# Nanobody swaps against a Paenibacillus YrhK domain-containing protein

Target sequence: MKVYNKHYIKACESFLYMTTDDIIARQLRSENRLLVNEYLVKIGTLVFMGAFFLTSNLVVPSELSFIRWSLSEIIIYIGLLYFASRSSKRCRAFSDAAEIMLQFDTEEARRTYFDEKLRHQL

Starting nanobody, numbered sequentially along its chain: QVQLVESGGALVQPGGSLRLSCAASGFFDINFNIRWYRQAPGKEREWVAYISKAGDRTSYEDSVKGRFTISRDDARNTVYLQMNSLKPEDTAVYYCAKPEVRRGGKYYLSWGQGTQVTVSS

Predicted complex (target, then binder):
Amino acid sequence: MKVYNKHYIKACESFLYMTTDDIIARQLRSENRLLVNEYLVKIGTLVFMGAFFLTSNLVVPSELSFIRWSLSEIIIYIGLLYFASRSSKRCRAFSDAAEIMLQFDTEEARRTYFDEKLRHQL
Amino acid sequence: QVQLVESGGALVQPGGSLRLSCAASGFFDINFNIRWYRQAPGKEREWVAYISKAGDRTSYEDSVKGRFTISRDDARNTVYLQMNSLKPEDTAVYYCAKPEVRRGGKYYLSWGQGTQVTVSS
Repeated sequence: MKVYNKHYIKACESFLYMTTDDIIARQLRSENRLLVNEYLVKIGTLVFMGAFFLTSNLVVPSELSFIRWSLSEIIIYIGLLYFASRSSKRCRAFSDAAEIMLQFDTEEARRTYFDEKLRHQL
Repeated sequence: QVQLVESGGALVQPGGSLRLSCAASGFFDINFNIRWYRQAPGKEREWVAYISKAGDRTSYEDSVKGRFTISRDDARNTVYLQMNSLKPEDTAVYYCAKPEVRRGGKYYLSWGQGTQVTVSS
């Protein structure tokens, strides 16, 4: 028996109530969000590097202030990475689920597939 | 109004390799996500592989992972499906598909006519 990602199963379930048009549109939005997340991480990394450079070299007069600012910058950056990673995991699951559900032309076929393969893993 | 044309289907022996092509007639829109499906006689259509519009993300159905590779060549306006280690159960008509917008703004999947792949001794 194949064990599927929880996000994938939930995505498949949500598609049972959508038209083919809606599934395709949702997949396209998920693919666009994946691209946005990629750029968010790249830009965020550049911003973090710049902020850390300033903290290290130009702005901070004491060791205690340096530690506080550096920790804040690191925590914010790790938060960005965490949220982008989780958003991307969900969006990939939606896109993969859309591919499976788009192989069927009717709502009935999608429900049958979901009931046979996926429902027991909820 | 872009039409997809699959080609490269053939009869091959088990363990063989084959490369399918999916070419767009007219202008190939790089913003389309391209997928391959297959349909064996008497069975429902089955998803095989997917490539994103930018070409940076691919995904595969579990039974073909490690054997099939999807790629795109934007200079030639073509998407390829490289099939290695072919098995008799891979015998099917293979279709490529893309999303298309009809008048009124609704999406549907636009399919090519298909290319026959037969894996048999």

All structures and changes in binding here come from computation, not from measurement.

## The CDR3 and CDR2 loops

Is the Y107K candidate predicted to outperform the starting design at binding? No, it underperforms badly. In the binder's CDR3, Y107 rests against target I24, A25 and L28 and makes a backbone hydrogen bond to target D21. With lysine, no reliable bound arrangement emerges. That nonpolar patch probably suits a broad ring much better than a flexible, charged chain.

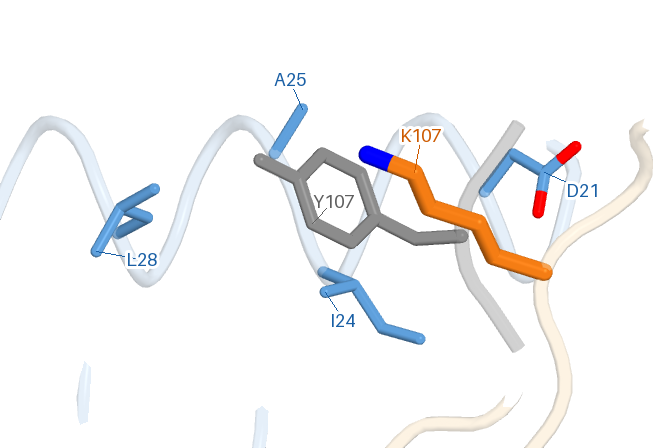
Y107K beside target D21, I24, A25 and L28, with the old side chain gray, the new one orange and target residues blue. In every panel, a dashed line is a polar contact in that particular model; the text follows the consensus of the predictions, so the two can differ.

Is the computed effect of K53R on affinity positive, negative or null? Positive. The CDR2 lysine has no lasting contact, whereas arginine forms salt bridges with target E31 and E38 and lies against L35. Its longer reach and broad charged tip may explain the gain, though contacts elsewhere also rearrange. K53R is carried forward.

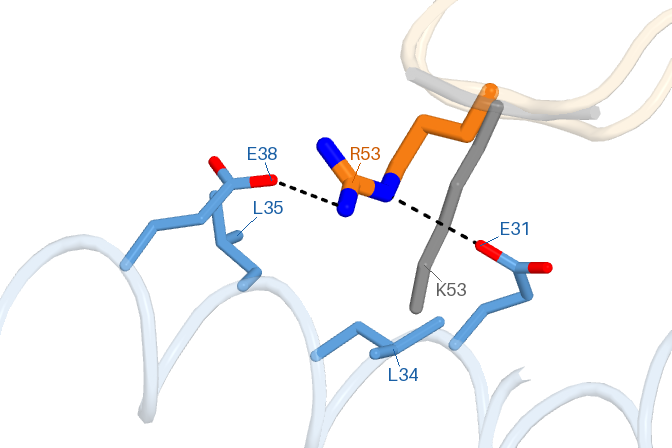
K53R near target E31, L34, L35 and E38, with the old binder laid onto the new pose.

What is the predicted binding verdict on G55I? Unfavorable: much weaker binding. Unlike the CDR2 glycine, isoleucine touches target E31 and L34, but the binder shifts, and its R53 and R57 both lose their salt bridges to E31. In this version of the loop, the added bulk seems to displace more valuable contacts, so glycine stays.

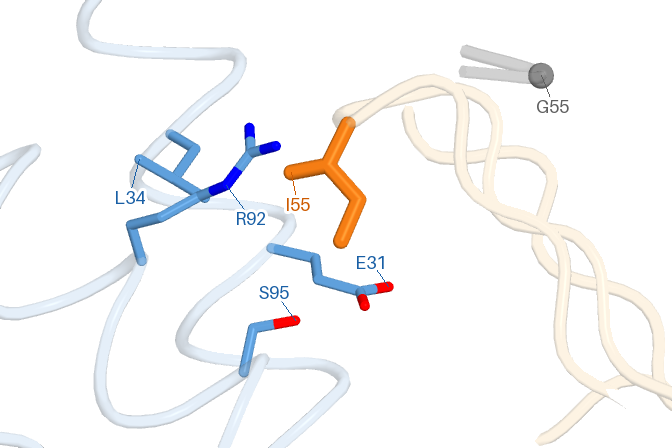
G55I near target E31, L34, R92 and S95, with the old binder laid onto the new pose.

## Loop positions around target E31

Does pairing N33T with R53L beat the best design so far in modelled binding? No, it underperforms. In CDR1, threonine still touches target E31 but loses asparagine's hydrogen bonds to E31 and S95. Leucine also meets target E31, yet cannot replace arginine's salt bridges. Either loss of polar contacts could be responsible.

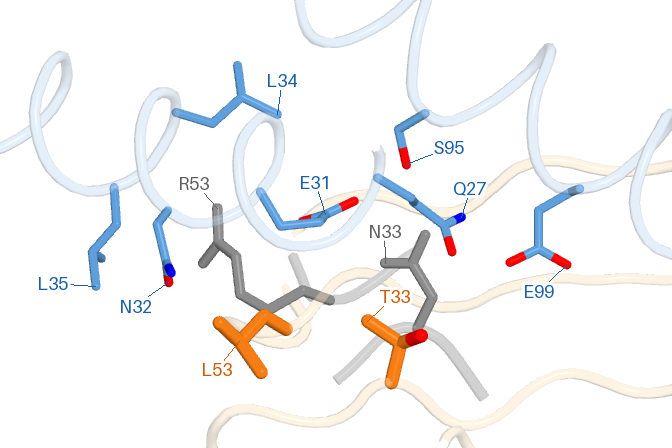
N33T and R53L with target E31, L35 and S95.

What effect are R53N and Y108M together expected to have on affinity? A negative one. The short, neutral asparagine gives up arginine's hold on target E31, L35 and E38, while CDR3 position 108 only grazes target I24 with either side chain. Losing arginine is the likelier cause, although the pair does not isolate it.

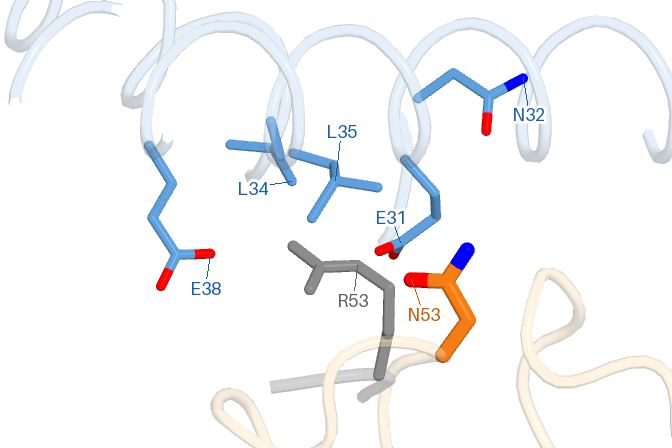
R53N with target E31, L35 and E38.

What is the computed verdict on S52G? Favorable: stronger binding. The CDR2 serine has no regular partner, and glycine merely brushes target E31, so direct contacts do not explain the gain. Extra room or flexibility may let the binder settle differently, as its framework residues Y37 and W47 gain contacts with target E99. S52G is kept alongside K53R.

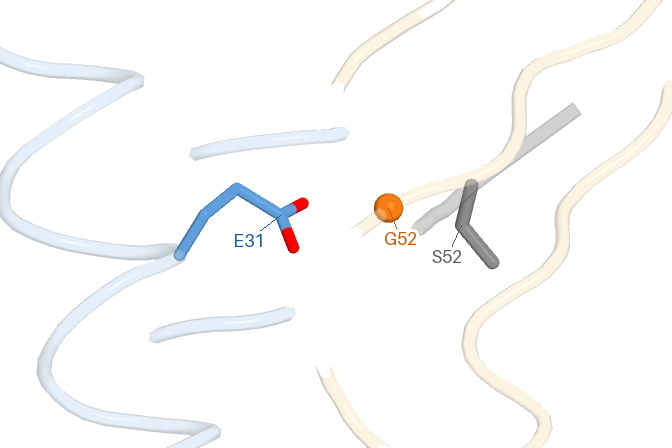
S52G beside target E31.

## Side chains facing target D96 and E99

Is Y50T predicted to bind better than the best design so far? No, it binds less well. This CDR2 tyrosine spans target Q27, E31 and E99 and hydrogen-bonds to E31. Threonine touches and hydrogen-bonds to E99 alone, apparently too small to cover the same surface.

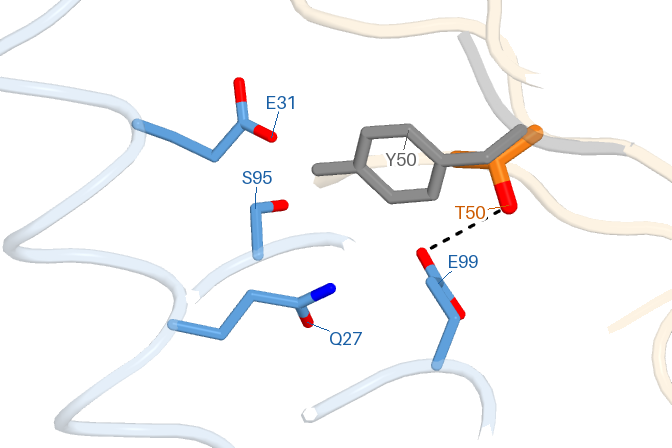
Y50T with target Q27, E31, S95 and E99.

Does R57M raise, lower or preserve predicted affinity? It lowers it sharply. In CDR2, R57 forms salt bridges with target E31 and D96, hydrogen-bonds to S95 and lies along L34 and R92. The methionine candidate cannot be placed on the target with confidence, suggesting that a long nonpolar chain cannot stand in for that charged network.

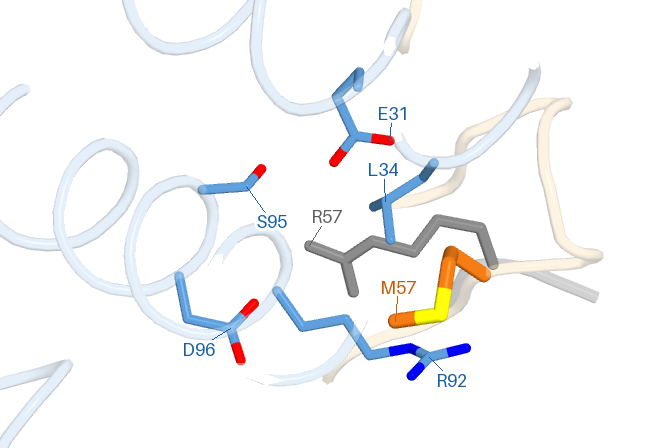
R57M laid onto the earlier design's pose, near target E31, L34, R92, S95 and D96.

What is the modelled verdict on R35N with Y50F? Unfavorable: far weaker binding. In CDR1, R35 supplies a salt bridge to target E99 and a hydrogen bond to Q27, while binder Y50 hydrogen-bonds to target E31. The swaps remove both the charge and the hydroxyl, and no convincing complex results. Their separate costs are unknown.

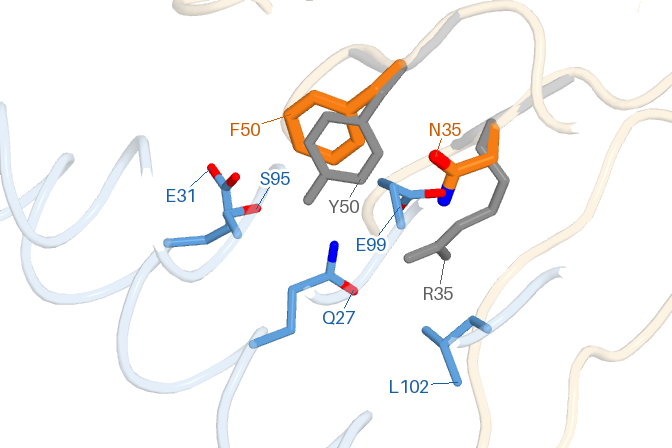
R35N and Y50F laid onto the earlier design's pose, near target Q27, E31 and E99.

## Across the three binding loops

Is a candidate with G55I and P99Y expected to outperform the best design so far? Yes, it outperforms, and both swaps are kept. In CDR3, tyrosine trades proline's contact with target L28 for I24 and L102, nonpolar partners suited to its ring. Isoleucine retains the backbone hydrogen bond that glycine now makes to target E38 and also leans against that residue. G55I alone fares badly earlier, so S52G may make room for it, or P99Y may outweigh its cost.

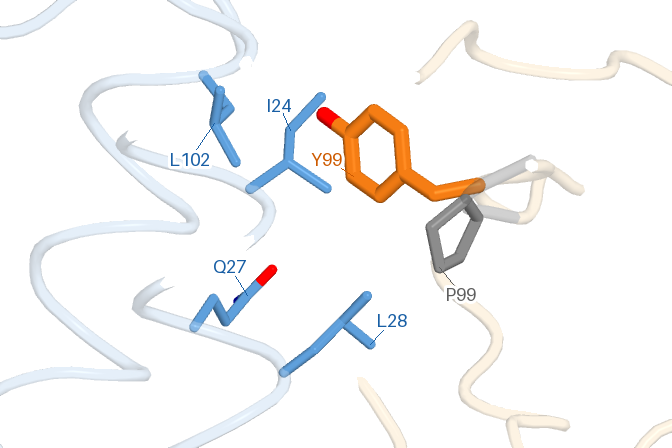
P99Y with target I24, Q27, L28 and L102.

Is the predicted effect of Y50R on affinity positive, negative or null? Strongly negative. In place of tyrosine's packing and hydrogen bond at target E31, arginine makes salt bridges to target E31, D96 and E99 and a hydrogen bond to S95. These attractive contacts do not explain the result. Burying another positive charge near binder R35 and R57 may cost more than it returns.

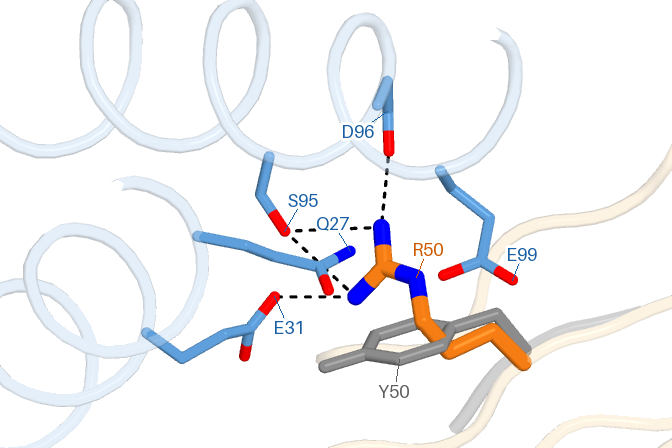
Y50R with target E31, S95, D96 and E99.

What is the computed binding verdict on N33H with K106H? Indifferent: no real change. Binder N33 skims target L28 and E31, whereas histidine sits against E31. In CDR3, H106 stays against target D21, replacing lysine's salt bridge with a hydrogen bond. The effects may be small or may cancel, and neither swap is kept.

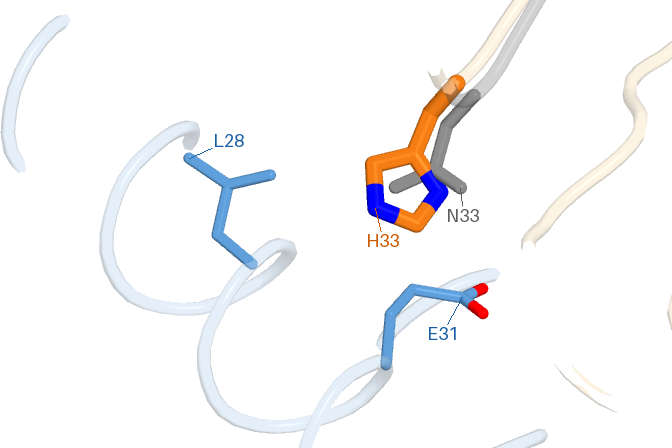
N33H beside target L28 and E31.

Does the binder swap N31Y improve on the best design so far in predicted binding? No, they perform alike. Neither asparagine nor tyrosine at this CDR1 position engages the target consistently, so the ring presumably has nothing to add. Asparagine stays.

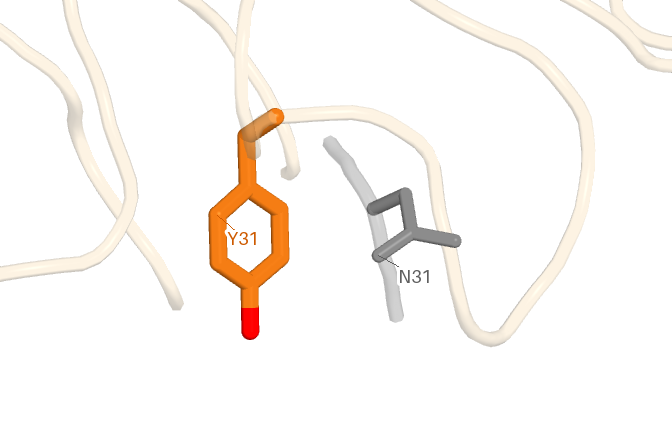
N31Y, with the old binder laid onto the new pose and no target residue close enough to draw.

Which way does I55K move modelled affinity? Neither way, to any real extent. Lysine loses isoleucine's packing against target E38 but keeps the backbone hydrogen bond, and its charge finds no salt bridge. Isoleucine's side-chain contact therefore seems dispensable, though the best design so far retains it.

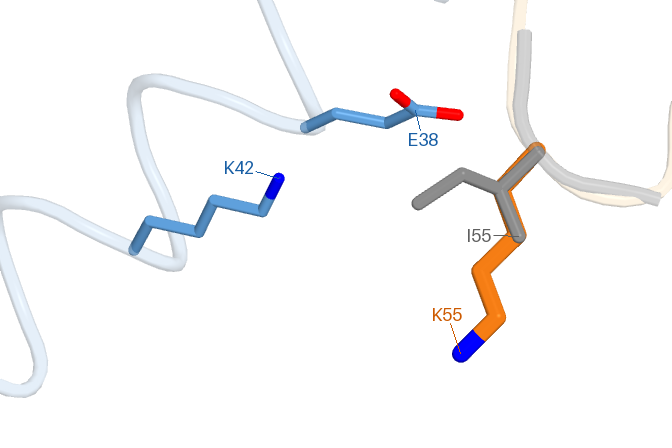
I55K beside target E38 and K42.

## CDR2 and the target's acidic residues

What is the predicted verdict on Y50N with K106T? Unfavorable: much weaker binding. Asparagine still touches target E99 but loses tyrosine's contacts with E31. Threonine gives up lysine's salt bridge and hardly reaches target D21. The first loss echoes Y50T, but both shortened side chains may contribute.

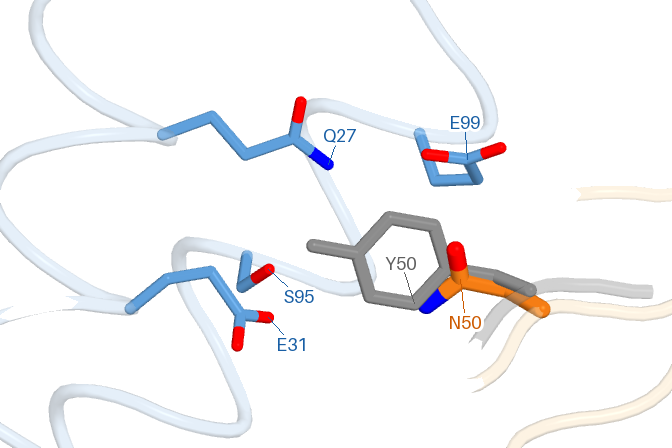
Y50N with target Q27, E31, S95 and E99.

Is Y50R combined with R57K expected to outperform the best design so far? No, it falls far behind. Binder R50 again pairs with target E31, D96 and E99, while K57 holds none of R57's contacts. Moving the arginine to position 50 apparently cannot make up for losing both the tyrosine ring and the network at 57.

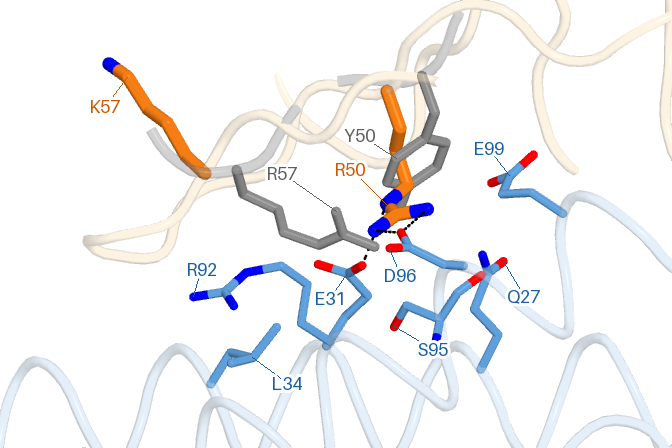
Y50R and R57K with target E31, L34, R92, S95, D96 and E99.

## The whole interface

The best design overall carries S52G, K53R, G55I and P99Y, and is predicted to bind far better than the start, with a confidently modelled interface.

Final sequence: QVQLVESGGALVQPGGSLRLSCAASGFFDINFNIRWYRQAPGKEREWVAYIGRAIDRTSYEDSVKGRFTISRDDARNTVYLQMNSLKPEDTAVYYCAKYEVRRGGKYYLSWGQGTQVTVSS

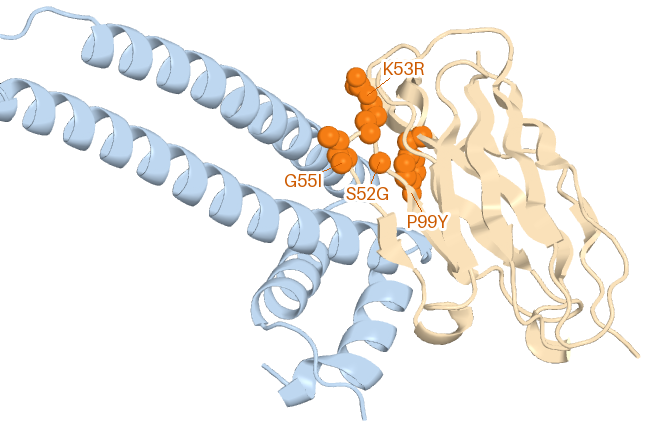
The final complex, with the target pale blue, the binder pale orange and side chains that differ from the start as orange spheres.

The predictions favor a binder that meets target E31, D96 and E99 with well-placed side chains: arginine at 57, tyrosine at 50 and probably arginine at 35. Arginine is also preferred at binder position 53, although it finishes against target L35 without its earlier salt bridges. Glycine is favored at 52, and with G52 and Y99 present, position 55 accepts isoleucine or lysine.

They also favor aromatic cover for target I24, A25, L28 and L102, supplied by binder Y107 and Y99, though the benefit of Y99 is never isolated. Binder W47 adds framework contacts with target E99, I100 and Q103, and binder K106 pairs with target D21.

The swaps to avoid, by these predictions, are those that put a charge in place of Y107, remove R57, or replace Y50 with a short polar residue or arginine. Extra salt bridges do not guarantee a better candidate, and added CDR2 bulk appears costly when it pushes the binder off its existing contacts.